Scientist: The target is a PFL_4695 family integrating conjugative element protein from Cardiobacterium: MIRATLATAFLSAFVAAPLYADSTAPAPGVAAEAQISDADLAAEIKRLEVKPPQNGSFTAYYVTDVGADSAVPLKLALVGTDALSLSFLKKYATRLREEHYTVLLLGDGAVLQQFQTAYPGIYVERYELNNQLLLMLHMLGIRHYPALYDNGQVMP

The starting minibinder is: MKKKRKIAKKARELFVRYVLDKKVDDDTIIKELTKLAKKGGEEAKRLLKIVKANVKEKKKKKQ

Computed backbone of the complex, before any changes:
Amino acid sequence: MIRATLATAFLSAFVAAPLYADSTAPAPGVAAEAQISDADLAAEIKRLEVKPPQNGSFTAYYVTDVGADSAVPLKLALVGTDALSLSFLKKYATRLREEHYTVLLLGDGAVLQQFQTAYPGIYVERYELNNQLLLMLHMLGIRHYPALYDNGQVMP
Amino acid sequence: MKKKRKIAKKARELFVRYVLDKKVDDDTIIKELTKLAKKGGEEAKRLLKIVKANVKEKKKKKQ
């Protein structure tokens, strides 16, 4: 049994991270400053019991059918770097480009450049999964990724 | 109850625009949230506090 020593600590470090708000482009590793400035945001996350979006498939729905008061009119897609997200991007690439979706990419900065090379002409922005994004996703009714959001309809 | 839902809906839309739209004027978002908060929108009041704090942090970085 030679491969029992797989050093795959990547997921453990991410799961241990608190609700860290990193929307302010912190070049140095000074994570604590963003958390101090987010007190009101953290309280709202806690009050609403907001959960991170789950990586997985789901059955398409309208957000108003699952508890949202209204549909926010916009077109976006939430993706990560996992296999489901890669399949999703292949499936929707033409629609994302031609219908002018905003792609929200969950990942580090190196992943953004890889995305832009692979999918020229698709508008993409990288986001850290911070409390600001969590609150927005909750308000949109998005609970999973990858997901396409089209004026209140959420599709895998 | 219909009026309260409309105020909450508008407040949520403003917050989503604030997060996503790089071209939106921060002061305009604050003005519109303030109008909704004055109408008694509890969610608008909470979102206004959140957005104001975030805008203040952005201004610190610009000096």

Where do they meet?

Colleague: The binder's first helix covers a hydrophobic target patch that includes L74, L104, L135, M136, M139 and L140. Its third helix lies by target D40, L41 and E44. All structures and binding outcomes here are computed, not measured.

Scientist: The first step is K49R, in the binder's third helix, where the lysine grazes target D40. Would it be predicted to beat the incumbent, our starting design?

Colleague: Probably not; it would fall short. The arginine finds no steady partner and the binder shifts, trading contacts elsewhere.

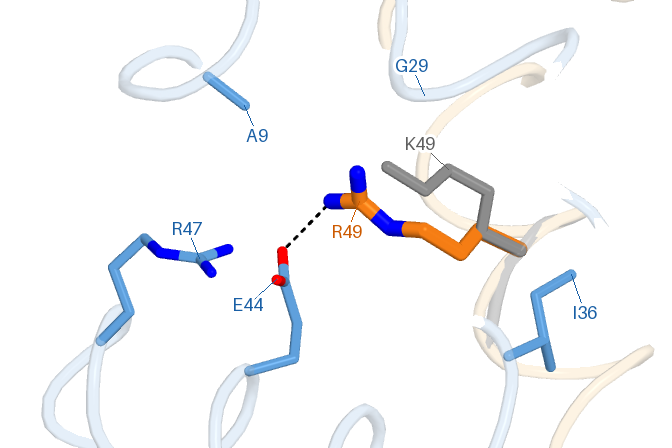
K49R near target I36, E44 and R47, with the old side chain gray, the new one orange and target residues blue. In every panel, a dashed line is a polar contact in that particular model; some don't hold up in repeat predictions, and the text doesn't count them.

Scientist: In the first helix, F15 rests on target L135, M136 and M139; in the third, L47 also touches M139. Does F15L+L47F raise, lower or preserve predicted binding?

Colleague: It lowers it sharply, leaving no reliable pose. Leucine may cover the patch less well than the ring, though either change could be responsible.

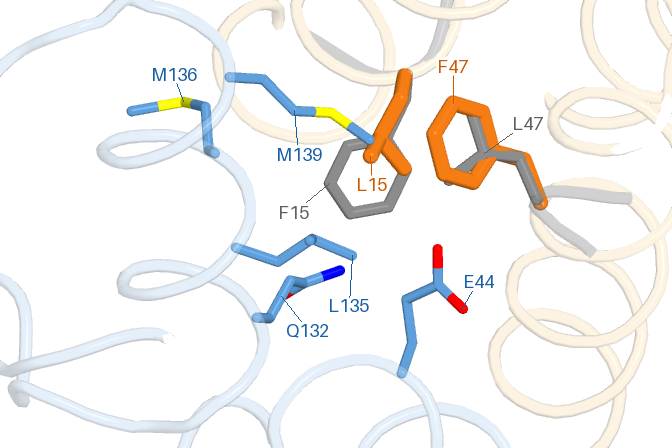
F15L+L47F on the earlier pose, by target L135, M136 and M139.

Scientist: Is the modelled binder worse after V19I+K49E? First-helix V19 touches target Q132 and M136, while K49 skims D40.

Colleague: Yes, much worse. I19 keeps those partners and adds a backbone hydrogen bond to target Y127. E49 may be repelled by D40, but the contacts don't settle the cause.

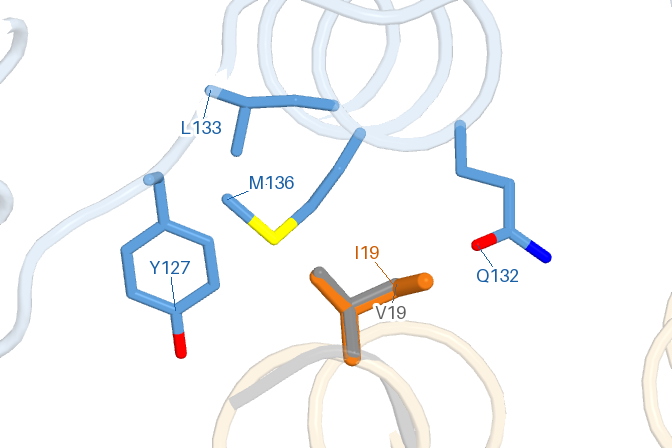
V19I by target Y127, Q132 and M136.

Scientist: First-helix L20 nestles against target L74, L104 and M136. Is L20N expected to enhance or reduce affinity?

Colleague: It is expected to reduce it greatly, and the placement becomes uncertain. A polar amide presumably gives up its water among these greasy side chains and gets little back.

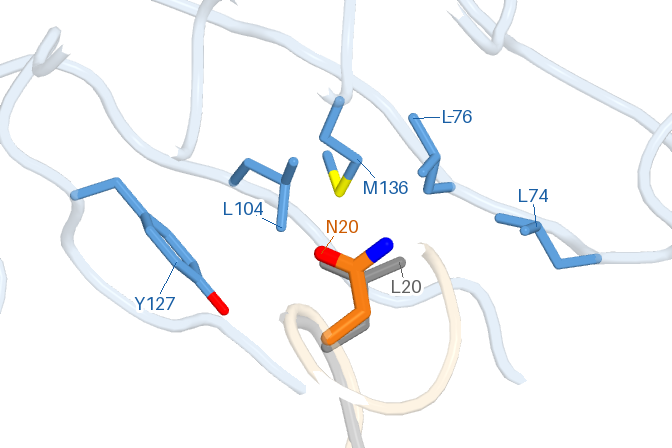
L20N on the earlier pose, by target L74, L104 and M136.

Scientist: F15L+L20V changes both the ring on target L135, M136 and M139 and the leucine on L74, L104 and M136. Is the predicted effect on affinity positive, negative or null?

Colleague: Strongly negative, with no dependable pose. Both replacements are hydrophobic but smaller, which suggests this patch needs filling.

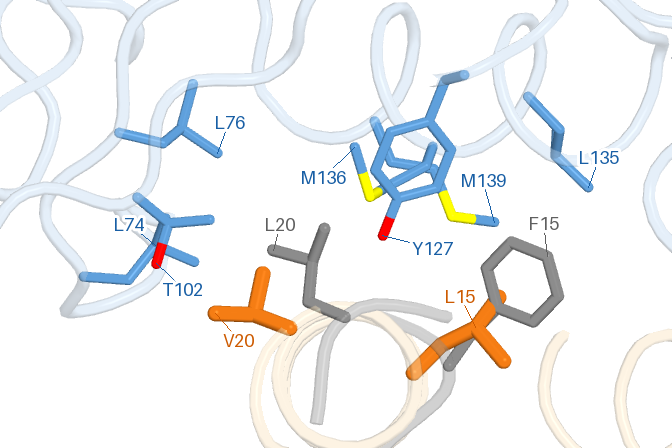
F15L+L20V on the earlier pose, by target L74, L135 and M136.

Scientist: First-helix R12 forms a salt bridge with target D69 and leans on M139. Is R12I a stronger or weaker binder in the model?

Colleague: Neither, about on par. The isoleucine touches target V72 and M139, so hydrophobic packing may offset the lost bridge. We keep the incumbent.

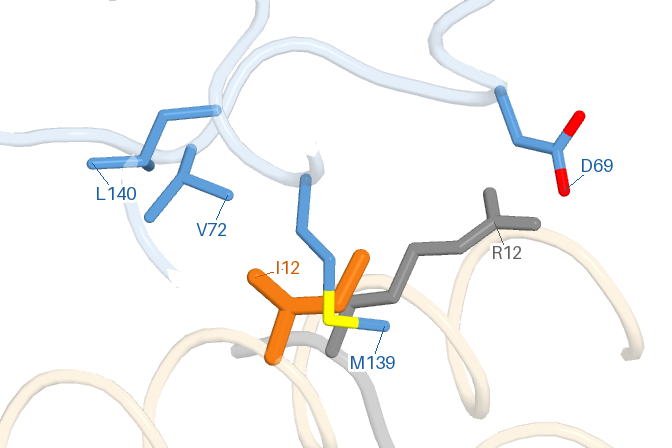
R12I by target D69, V72 and M139.

Scientist: First-helix Y18 brushes target Q132, and third-helix R46 lies against target E44 and the like-charged R47. Would Y18L+R46D be predicted to beat the incumbent?

Colleague: Probably not; it would fall far short, without a convincing pose. Aspartate might clash electrostatically with E44, but losing the tyrosine could matter too.

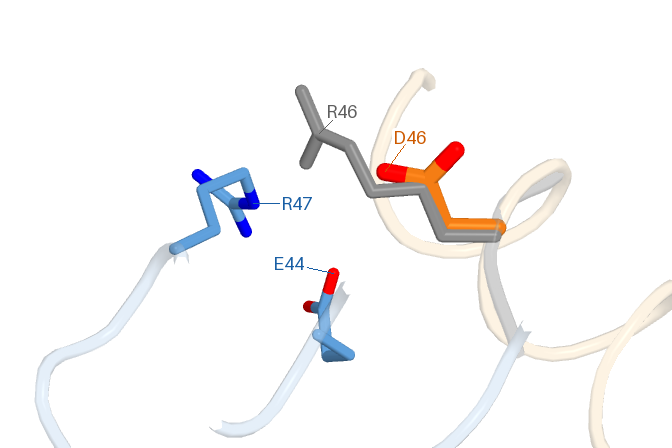
R46D on the earlier pose, by target E44 and R47.

Scientist: What does L47F+K61A do to predicted binding? L47 touches target M139, while K61, late in the third helix, has no steady partner.

Colleague: It lowers it. F47 still meets M139 and A61 remains free, but the binder moves and its K22 leaves target E125. The bulkier ring may fit less comfortably.

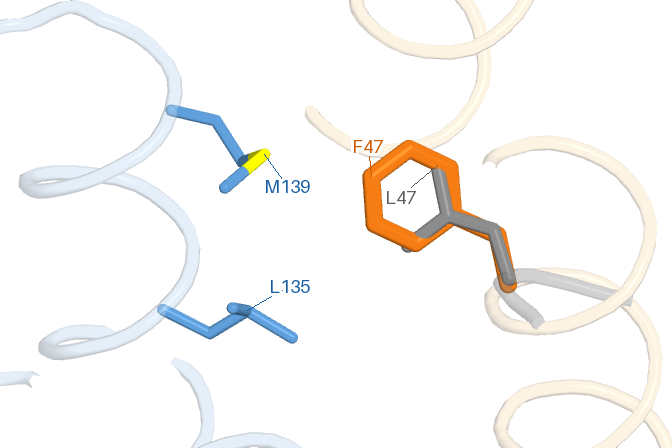
L47F by target L135 and M139.

Scientist: Third-helix I50 sits against target D40, L41 and E44. Is the binder predicted to be worse after I50A?

Colleague: Yes, far worse. Alanine reaches only L41, and the pose shifts. The larger side chain probably helps seat this helix.

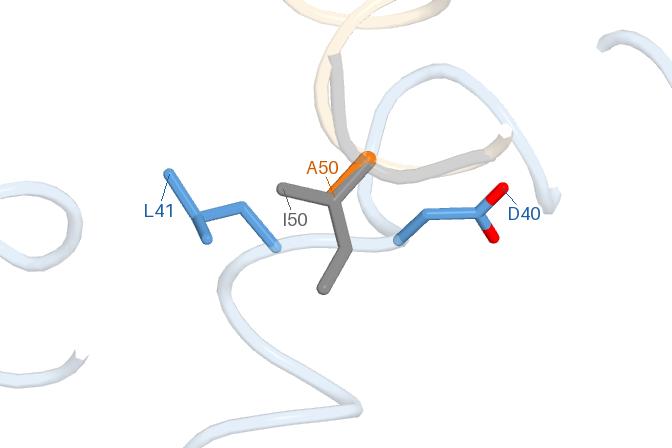
I50A by target D40 and L41.

Scientist: L20K+R46K alters the leucine on target L74, L104 and M136 and the arginine beside E44 and R47. Enhancing or reducing?

Colleague: It is expected to cut affinity heavily, and no clear pose emerges. R46K preserves charge, so I suspect L20K, which brings a charge into the hydrophobic patch.

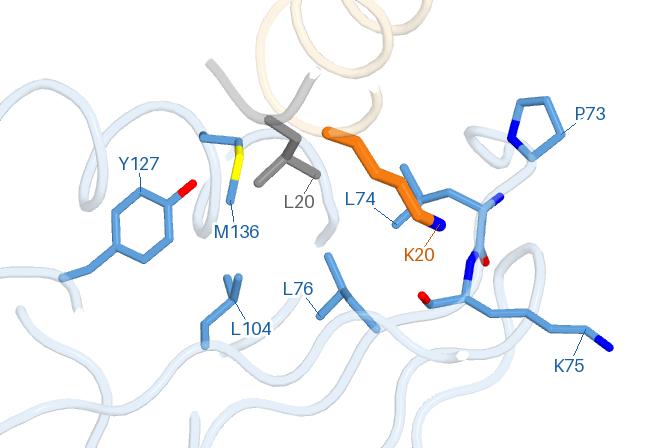
L20K on the earlier pose, by target L74, L104 and M136.

Scientist: F15 covers target L135, M136 and M139, and the binder's loop residue K22 makes a salt bridge with target E125. How does F15T+K22R affect computed affinity?

Colleague: Very negatively, with the pose unresolved. Arginine could still pair with E125, so the small, polar threonine is the likelier cause.

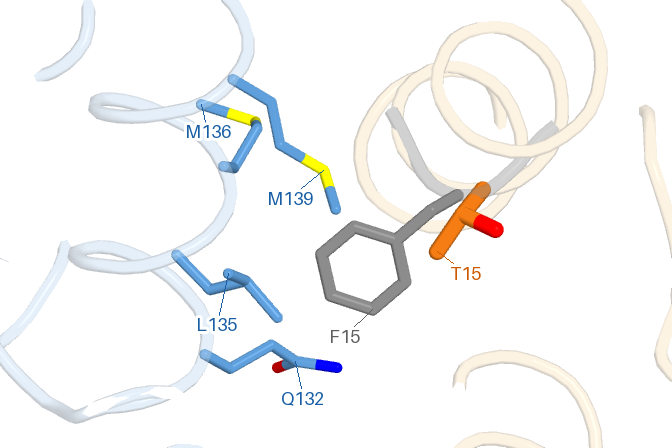
F15T on the earlier pose, by target L135, M136 and M139.

Scientist: Is E43L+I50V predicted to be stronger or weaker? Third-helix E43 just reaches target M139, and I50 contacts D40, L41 and E44.

Colleague: Much weaker, with no trustworthy placement. Shortening I50 may hurt, as it did with alanine, but E43L could contribute.

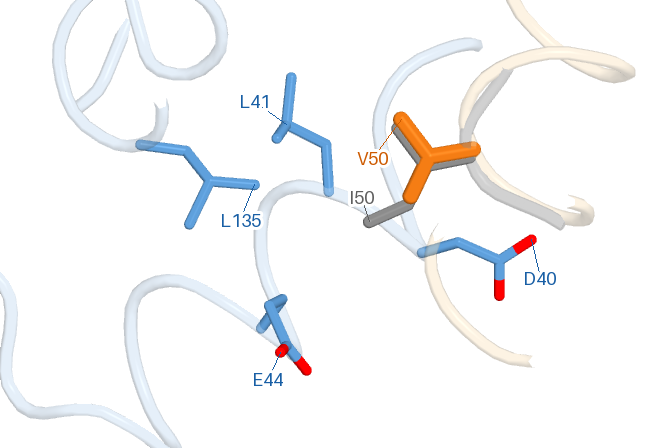
I50V on the earlier pose, by target D40, L41 and E44.

Scientist: R12N replaces the arginine that bridges to target D69 and touches M139. Would it outdo the incumbent in the model?

Colleague: Probably not; it would trail badly. Asparagine keeps only M139. It apparently offers neither arginine's charge pairing nor isoleucine's compensating packing.

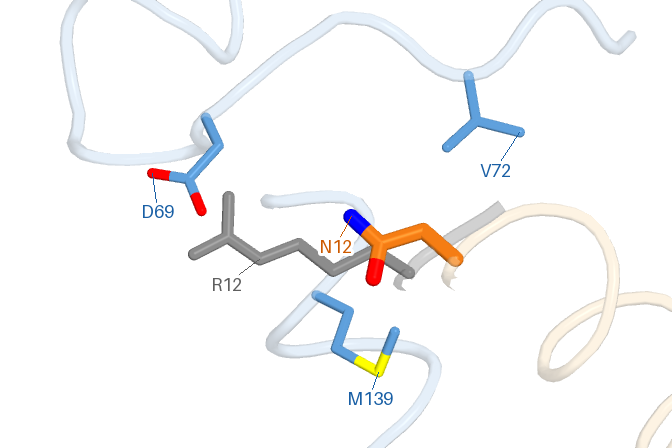
R12N by target D69, V72 and M139.

Scientist: Third-helix A53 lightly touches target S37. Does A53G raise, lower or preserve predicted binding?

Colleague: It raises it, making this the new incumbent. Glycine's backbone hydrogen-bonds to S37, perhaps because losing the methyl allows a closer approach. As the pose shifts, binder L20 gains target Y127, while R12 loses its bridge to D69 and K22 its packing on E125.

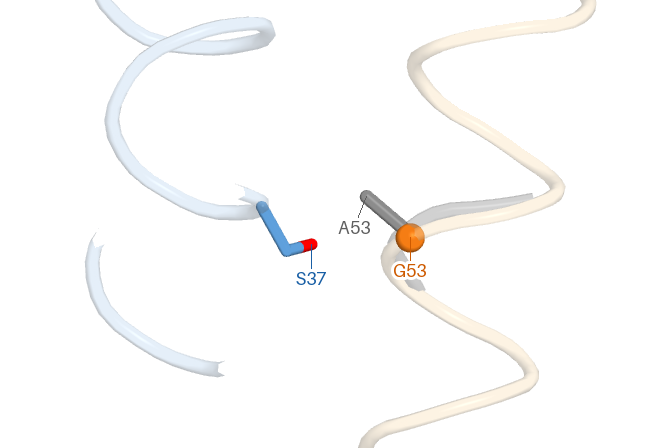
A53G by target S37.

Scientist: With G53 in place, R12 touches target M139, and R46 bridges to target E44 while lying near R47. Is predicted binding worse after R12L+R46F?

Colleague: No, it is better, and both changes carry forward. L12 packs against target V72, M139 and L140, and F46 against F10, F14 and E44. Added hydrophobic burial and relief from R47's charge are plausible reasons, though neither change can be credited alone.

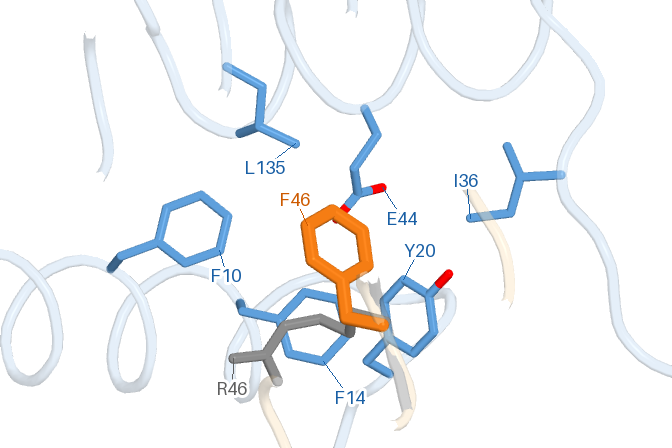
R46F by target F10, F14 and E44.

Scientist: First-helix R17 has no steady partner. K49 now lies along target A34, Q35 and I36, with a backbone hydrogen bond to I36. What is expected of R17E+K49R?

Colleague: A large drop in predicted affinity. R49 keeps those contacts and E17 makes none. The shifted pose brings binder E43 near the like-charged target D69, but the contacts otherwise explain little.

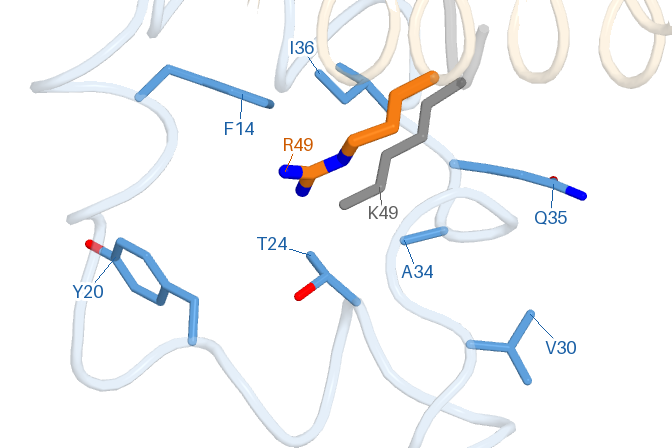
K49R by target A34, Q35 and I36.

Scientist: First-helix R5 grazes target D65 and V66, and V19 now touches Q132, L133 and M136. Is the predicted effect of R5S+V19L positive, negative or null?

Colleague: Negative. S5 only skims target D69 and S70, L19 loses L133, and binder F15 loses Q132. Valine's compact shape may fit better, though the serine could share the blame.

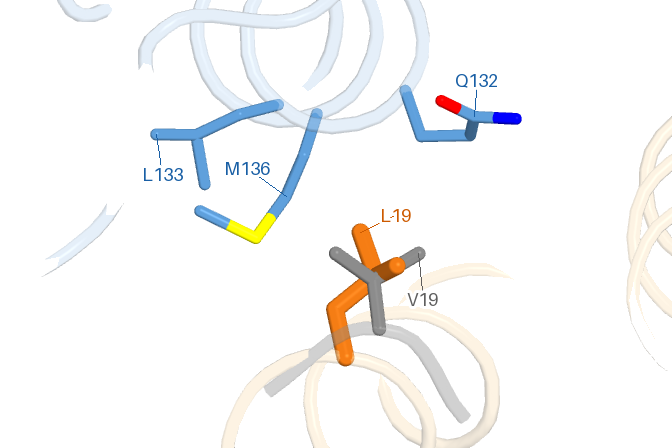
V19L by target Q132, L133 and M136.

Scientist: L12 packs against target V72, M139 and L140, while third-helix K52 brushes A31, A34 and Q35. Is L12Y+K52Q stronger or weaker in the model?

Colleague: Weaker. The tyrosine hydrogen-bonds to target D69 but gives up L140, Q52 remains peripheral, and binder E43 leaves target L11. The new bond may not repay the lost packing.

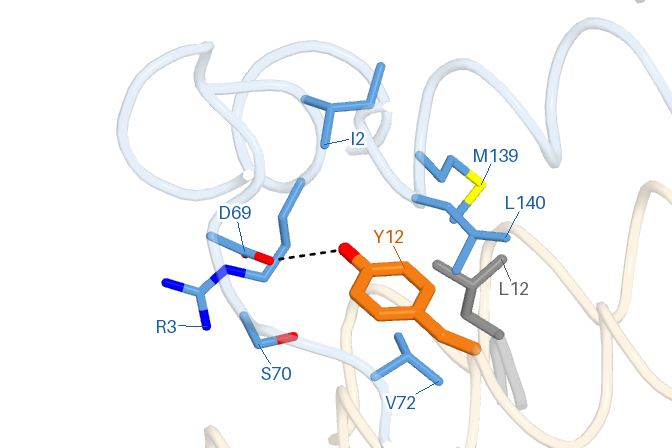
L12Y by target D69, V72, M139 and L140.

Scientist: Which design comes out best overall?

Colleague: The one with R12L+R46F+A53G. It has a confidently modelled interface and is predicted to bind far better than the start: MKKKRKIAKKALELFVRYVLDKKVDDDTIIKELTKLAKKGGEEAKFLLKIVKGNVKEKKKKKQ

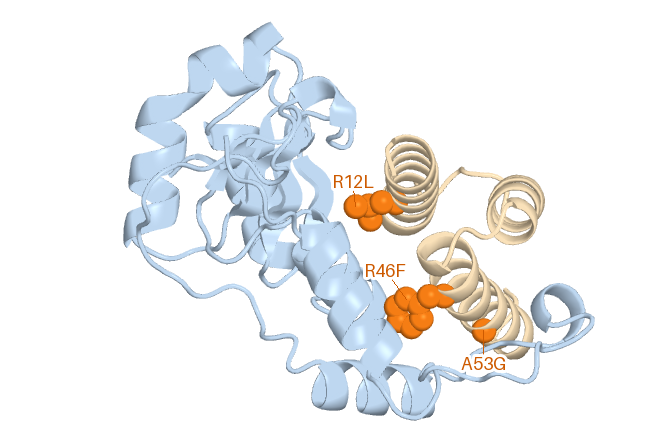
The final complex, with the target pale blue, the binder pale orange and side chains that differ from the start as orange spheres.

Scientist: So what does this target want from a binder?

Colleague: The predictions favor a hydrophobic first-helix face, with binder F15, V16, V19 and L20 gathered around target M136 and leucine at 12 reaching V72, M139 and L140. L20 has direct support from a single change, while the case for F15 and V19 rests on paired ones.

On the third helix, they favor an aromatic ring at 46 against target F10 and F14, leucine at 47 on M139, lysine at 49 along A34 to I36, isoleucine at 50 on I36 and L41, and glycine at 53.

They disfavor shrinking 15, 20 or 50, putting polar or charged groups at 20, asparagine at 12 and arginine at 49. Enlarging 19 or 47 also looks unpromising. Well-fitted hydrophobic packing seems to count for more here than the starting salt bridges.